# What Makes a Better Binder for 6-Pyruvoyl Tetrahydrobiopterin Synthase

The target is 6-pyruvoyl tetrahydrobiopterin synthase from Caldiarchaeum subterraneum.

Target sequence: MTDTTTKHIRGFGNLISDIKEVRVKKLQIGGPSINFDYAHFLPNSPKCGVLHGHSSMVMVTVVGEVVDDMVVEFGELKKTVKKIVDEMDHKLIVCLKYVEKVDENTVCVSFDGIGGHYELFLPVSSVYVIERDSTVENISEHIANRLKAVMPKNIRKIHVRMTEGFGKSATSST

Starting binder sequence: QSVEDMSPEEKRQLDREIDRELAEAAARGDPDAVGVSNSGPDDDADREAARRAAQSGQQLLQDFLNQ

Every structure and every outcome below was computed; no binding was measured.

## Trial 1: positions 25 and 55

Note on A to E at position 25 with Q to R at position 55: predicted binding went up by a wide margin over the reference, here the starting design. Both substitutions were carried forward.

Position 25 lies in the binder's first helix, where A25 had no steady contact with the target. E25 formed a salt bridge with the target's K26 and an H-bond to its Q28. In the loop before the third helix, Q55 had only grazed the target's H142 and R146, whereas R55 formed a salt bridge with E131. A likely reason is that each new side chain carried a charge opposite to that of a target residue within reach. The two changes came together, so their shares can't be separated.

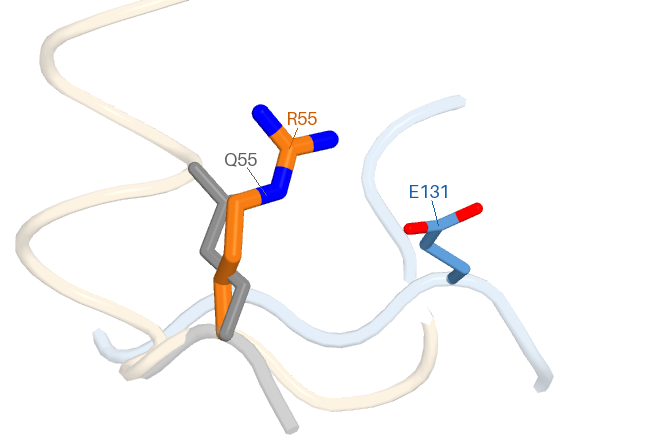
Close-up of Q to R at position 55, with the old side chain in gray, the new one in orange and the target's E131 in blue. Each close-up shows one of several predicted models, with close polar atoms joined by dashes; some don't hold up in repeat predictions, and the text doesn't count them.

## Trial 2: positions 46, 47, 51 and 54

Introduced into the binder's second helix, D to T at position 46, R to I at 47, R to M at 51 and A to S at 54 together gave a predicted affinity that was compromised. The reference stayed as it was.

In the reference, D46 made a salt bridge with the target's K148, and R47 lay against A149 while its side chain H-bonded to the backbone of M151. T46 and I47 held no steady contact. R51 had touched A149 only lightly, and M51 lost even that. S54 kept the backbone H-bond to R146 but not the packing against N145 and R146. Nearby, A50 lost its contacts with K148 and A149. The loss of polar and charged partners probably weakened this helix's hold, though no single change can be blamed.

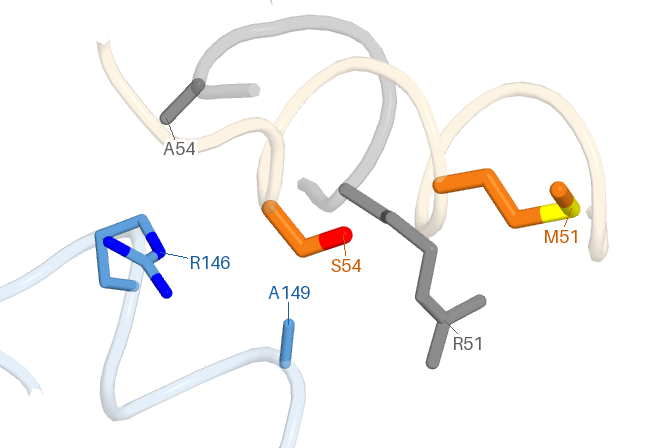
Close-up of A to S at position 54 and R to M at position 51, the old binder laid onto the new pose, with the target's R146 and A149.

## Trial 3: positions 18 and 57

Relative to the reference, I to L at position 18 with G to Y at position 57 seemed to disfavor predicted complex formation with the target, and strongly. Neither was kept.

I18, in the first helix, had nestled against the target's F12, V63, R156 and K157; L18 kept only V63 and K157. At the start of the third helix, G57 had offered a backbone H-bond to Y128. Y57 gave that up for side-chain contact with V124, Y128 and V129. Its neighbors paid as well: L61 lost V129 and L65 lost V124. The new ring's contacts may not have made up for those losses.

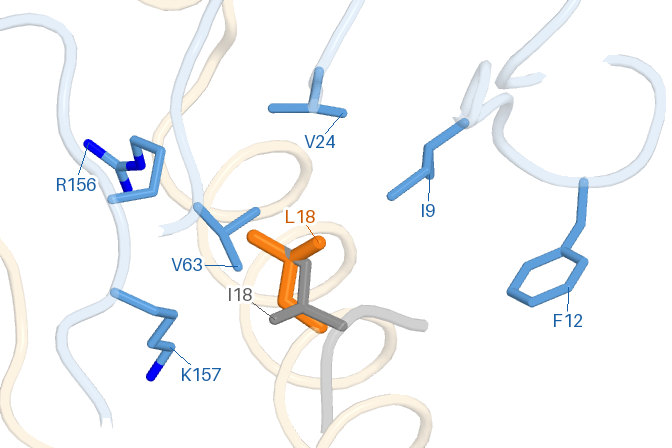
Close-up of I to L at position 18, with the target's I9, F12, V24, V63, R156 and K157.

## Trial 4: positions 17 and 65

The variant with E to Q at position 17 and L to M at position 65 was predicted to keep the affinity of the reference. With nothing gained, it was not adopted.

E17, in the first helix, had only brushed the target's F12 and L15, and Q17 settled against L15. Near the end of the third helix, M65 kept L65's backbone H-bond to K101 and its packing against K101 and V124, adding V107. Methionine is, like leucine, a flexible nonpolar side chain, which may be why so little changed.

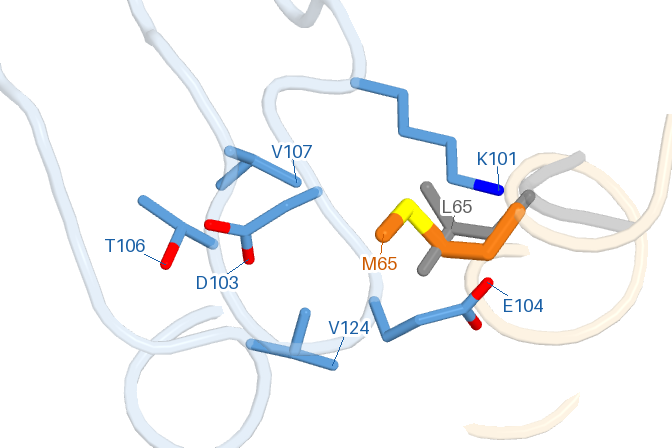
Close-up of L to M at position 65, with the target's K101, D103, E104, T106, V107 and V124.

## Trial 5: positions 26 and 46

Note on A to V at position 26 with D to R at position 46: predicted binding went down sharply. The reference was retained.

A26, in the first helix, had made only slight contact with the target's R161; V26 rested against T171 instead. In the second helix, D46 had paired with K148. R46 lost that salt bridge and placed its positive charge close to another positive residue, K157. S39 also lost its H-bond to K148. Swapping attraction for repulsion at position 46 is a plausible cause, but the change at position 26 was not tested apart from it.

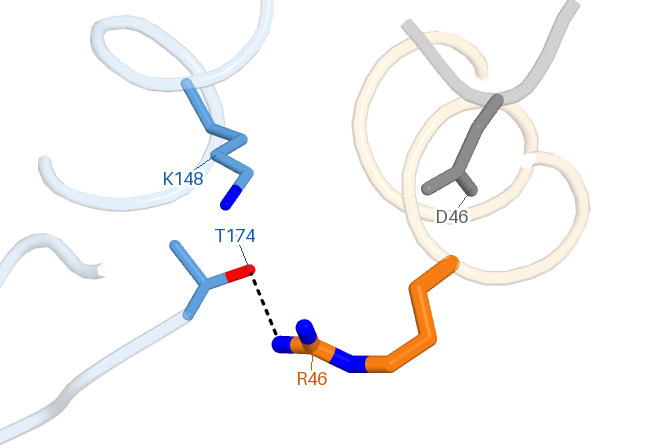
Close-up of D to R at position 46, the old binder laid onto the new pose, with the target's K148 and T174.

## Trial 6: positions 36 and 65

Introduced into the binder, V to Q at position 36 and L to W at position 65 gave a predicted affinity that was compromised. The reference did not change.

Position 36 lies in the binder's strand. Q36 kept V36's packing against the target's S140 and E141, and its backbone-to-backbone H-bond with V160. More changed in the third helix: W65 kept the backbone H-bond to K101 but exchanged V124 for V107. Around it, G57 lost its backbone H-bond to Y128, L61 its contact with V124, and F64 its contact with V99. The bulk of tryptophan may have disturbed these neighbors.

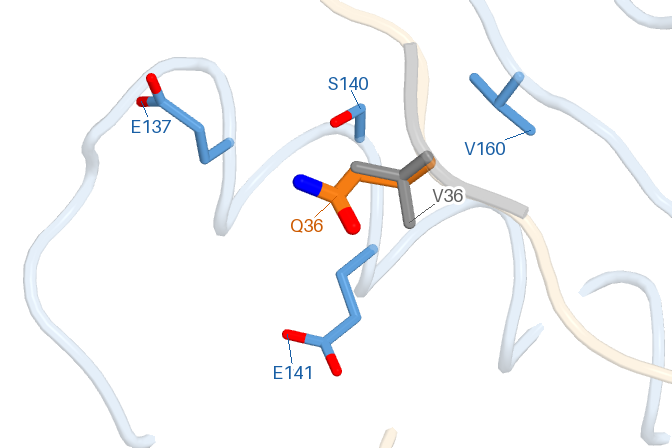
Close-up of V to Q at position 36, with the target's E137, S140, E141 and V160.

## Trial 7: positions 7 and 32

Relative to the reference, S to Y at position 7 with D to T at position 32 seemed to disfavor predicted complex formation by a large margin. Both were dropped.

Both positions are in loops. S7 had no steady contact with the target, and D32 made only a light one with K168. The variant could not be placed on the target with any certainty, so its new contacts cannot be read. The modest contacts of the old residues do not explain so large a drop.

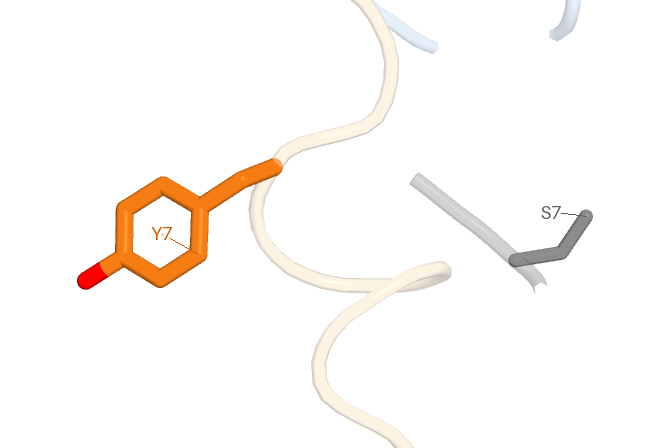
Close-up of S to Y at position 7, the variant laid onto the earlier design's pose, with no target residue close enough to be drawn.

## Trial 8: positions 17, 38, 39 and 54

The variant with E to Q at position 17, N to V at 38, S to P at 39 and A to G at 54 was predicted to gain affinity for the target. All four substitutions entered the reference.

In the strand, N38 had H-bonded to the target's N145. V38 gave that up to pack against A144, K148 and I158, while keeping the backbone-to-backbone H-bond with I158. S39's H-bond to K148 was replaced by one from the backbone of P39. In the second helix, G54 kept the backbone H-bond to R146 but lost A54's packing, and Q17 still made only light contact. Nonpolar contact at position 38 may have helped, but the gain belongs to the group.

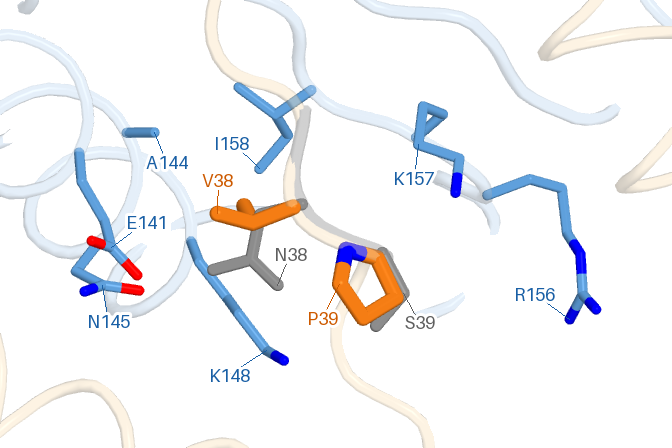
Close-up of N to V at position 38 and S to P at position 39, with the target's E141, A144, N145, K148, R156, K157 and I158.

## Trial 9: positions 13, 33, 57 and 65

Note on Q to N at position 13, A to N at 33, G to P at 57 and L to M at 65: predicted binding went down heavily. None was carried forward.

In the first helix, N13 lost Q13's contact with the target's I19. N33, in a loop, touched the target as lightly as A33 had. P57 rested against Y128 but lost G57's backbone H-bond to it. M65 kept its bond to K101 but traded V124 for E104. Elsewhere, E21 lost its salt bridge with K26. The lost polar links may have contributed, although the mixture hides which change mattered most.

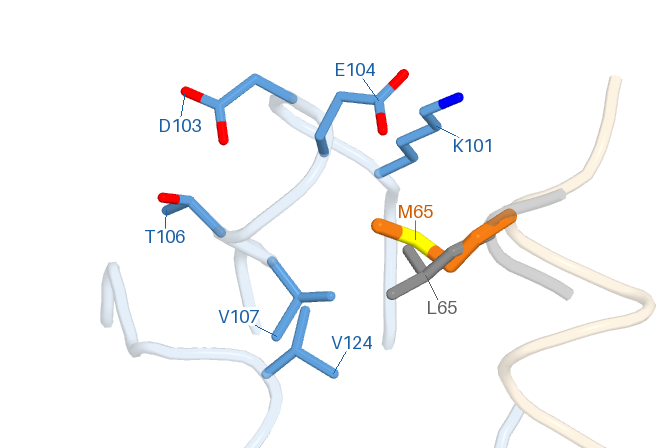
Close-up of L to M at position 65, with the target's K101, D103, E104, T106, V107 and V124.

## Trial 10: positions 21, 30, 46 and 64

Introduced into the binder, E to D at position 21, D to H at 30, D to N at 46 and F to T at 64 gave a predicted affinity that was compromised. The reference stood.

D21 preserved the first helix's salt bridge with the target's K26. In the loop, H30 kept the backbone H-bond to R161 and added contact with M59. N46 still H-bonded to K148, but without a charge of its own. In the third helix, F64 had covered L96, V99 and E100, and T64 reached only L96. Nearby, L65 lost its backbone H-bond to K101. The smaller side chain at position 64 probably left part of the surface uncovered.

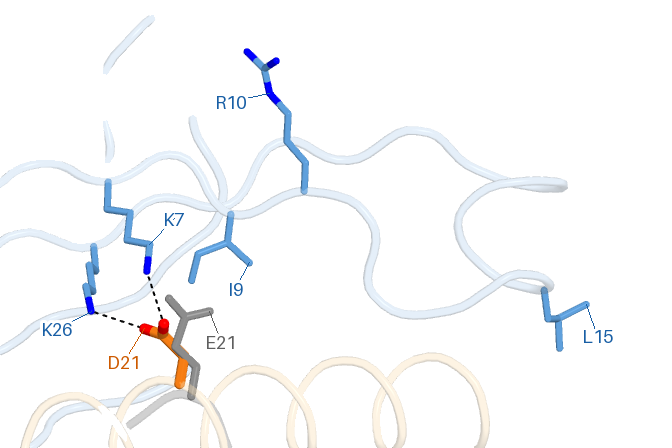
Close-up of E to D at position 21, with the target's K7, I9, R10, L15 and K26.

## Trial 11: positions 19 and 64

Relative to the reference, D to T at position 19 with F to W at position 64 seemed to disfavor predicted complex formation strongly. The earlier residues were kept.

D19, in the first helix, had formed a salt bridge with the target's K157; T19 managed an H-bond. In the third helix, W64 held all of F64's contacts, with L96, V99 and E100, and added K101. Elsewhere, E21 lost its salt bridge with K26, and L14 its contact with V24. Weaker charge pairing along the first helix is a possible reason, since the contacts at position 64 themselves looked sound.

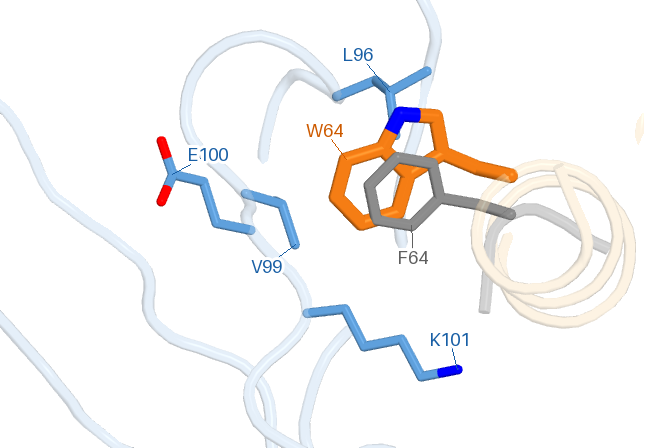
Close-up of F to W at position 64, with the target's L96, V99, E100 and K101.

## Trial 12: positions 1 and 18

The variant with Q to I at position 1 and I to K at position 18 was predicted to lose much of its affinity for the target. The reference remained in place.

Q1, in the opening loop, had lightly touched the target's K20, E21, V22 and E65. I18 had packed against V63, R156 and K157. The model gave no reliable placement for the variant, so its contacts are unknown. A lysine at position 18 would bring positive charge toward R156 and K157, which may be part of the problem.

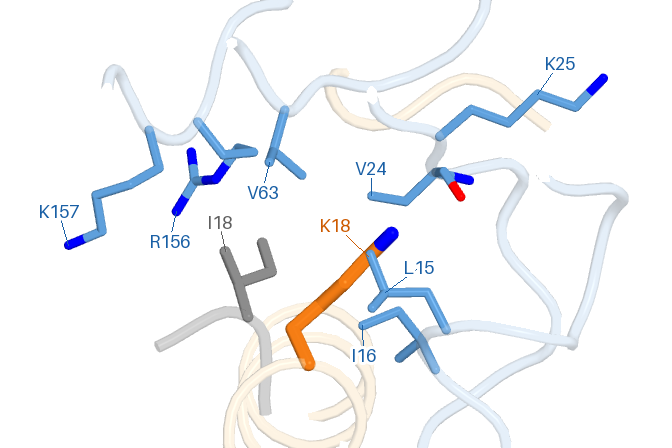
Close-up of I to K at position 18, the variant laid onto the earlier design's pose, with the target's L15, I16, V24, K25, V63, R156 and K157.

## Trial 13: positions 61 and 64

Note on L to W at position 61 with F to W at position 64: predicted binding went down. The third helix kept its earlier residues.

L61 had sat against the target's V124, V127 and V129, and W61 moved to K101 and V107. W64 retained only a faint contact with V99, losing L96 and E100. G57 also lost its backbone H-bond to Y128, though S56 gained an H-bond to the same residue. Two bulky rings side by side may have been too large to keep the original packing.

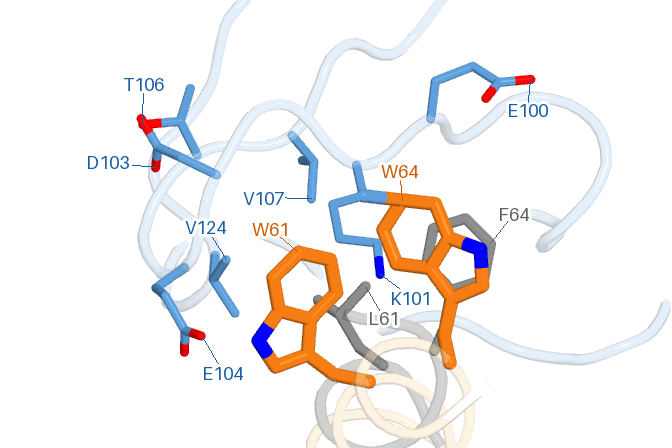
Close-up of L to W at position 61 and F to W at position 64, with the target's E100, K101, D103, E104, T106, V107 and V124.

## Trial 14: positions 1 and 35

Introduced into the binder, Q to R at position 1 and G to H at position 35 gave a predicted affinity that was improved. Both became part of the reference.

R1 still made only light contact, with the target's E21, V22 and E65. In the strand, G35 had merely skimmed H159, V160 and R161; H35 formed an H-bond to H159 and packed against H159 and R161. This came despite losses elsewhere, including E21's salt bridge with K26. A side chain where glycine had none probably helped, though R1 may have contributed too.

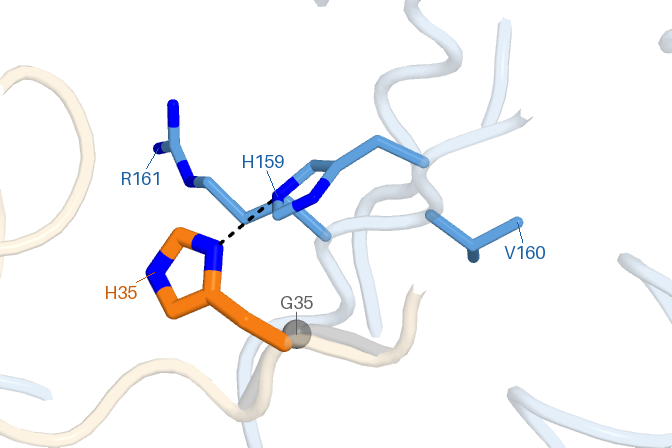
Close-up of G to H at position 35, with the target's H159, V160 and R161.

## Trial 15: positions 18 and 21

Relative to the reference, I to F at position 18 with E to I at position 21 seemed to disfavor predicted complex formation by a wide margin. Neither was accepted.

F18 kept I18's contacts with the target's V63, R156 and K157 and gained V24. E21 no longer had a steady partner in the reference, and I21 only grazed K26. Nearby, L14 lost V24, L22 lost V63 and S37 lost K157. The larger ring may have pushed neighbors aside, but the contacts do not fully account for the size of the drop.

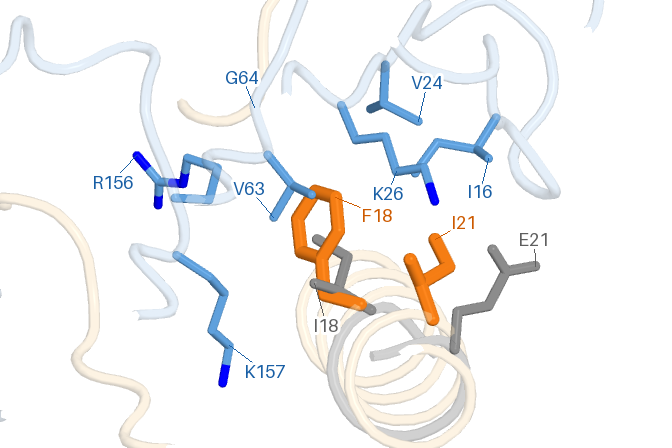
Close-up of I to F at position 18 and E to I at position 21, with the target's I16, V24, K26, V63, G64, R156 and K157.

## Trial 16: positions 22, 35, 60 and 61

The variant with L to I at position 22, H to L at 35, L to P at 60 and L to K at 61 was predicted to lose much of its affinity for the target. The reference was left unchanged.

In the first helix, I22 kept the target's H159 but lost V63 and K157. In the strand, L35 lost the H-bond to H159, keeping only R161. In the third helix, P60 lost all of L60's contacts, with L96, V129, I130 and E131, and K61 barely reached V124 where L61 had covered three valines. Losing so much nonpolar contact in that helix is a likely cause, but all four changes came at once.

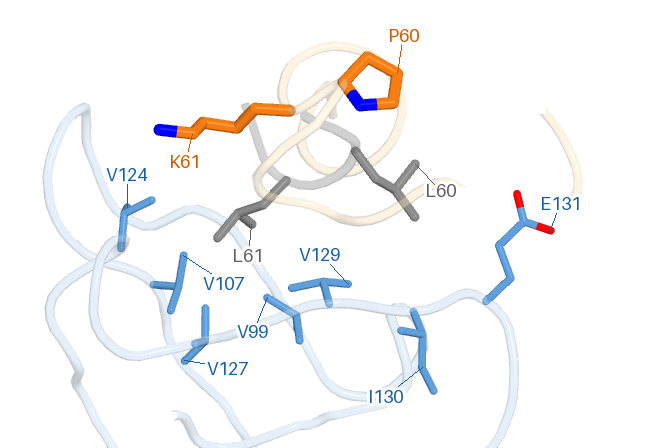
Close-up of L to K at position 61 and L to P at position 60, with the target's V99, V107, V124, V127, V129, I130 and E131.

## The overall best design

The best design was the reference set in trial 14, predicted to bind far better than the starting design.

Final binder sequence: RSVEDMSPEEKRQLDRQIDRELAEEAARGDPDAVHVSVPGPDDDADREAARRAGRSGQQLLQDFLNQ

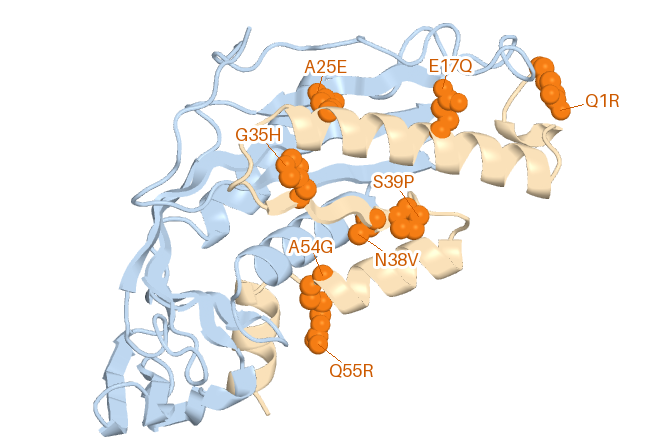
The whole final complex, with the target in pale blue, the binder in pale orange and the side chains that differ from the start as orange spheres.

## What this target wants from a binder

The predictions favor three cooperating surfaces. On the first helix, I18 and L22 supply nonpolar contact around the target's V63 and K157, while D15, D19 and E25 pair with R156, K157 and K26. Leucine, lysine and phenylalanine at position 18 all appeared in variants that fell sharply, always beside another change, so keeping isoleucine is the cautious choice.

The strand needs its backbone H-bonds to M162, V160, I158 and R156. The predictions are compatible with a nonpolar V38 and with H35 beside H159, though both arrived in company. On the second helix, an acidic residue at position 46 suits K148: threonine, arginine and asparagine there all came with losses.

The third helix favors L60, L61 and F64 against the target's nonpolar patch. Tryptophan at 61 or 64, threonine at 64, and lysine at 61 all belonged to weaker variants. Position 65 tolerated methionine in one pairing, but tryptophan accompanied a loss. G57 is best left alone, since tyrosine and proline both cost its backbone H-bond to Y128. R55 adds a favorable partner for E131.

Above all, the predictions advise against positive charge near K148, K157 and R156, and against oversized or undersized side chains in the third helix's packing.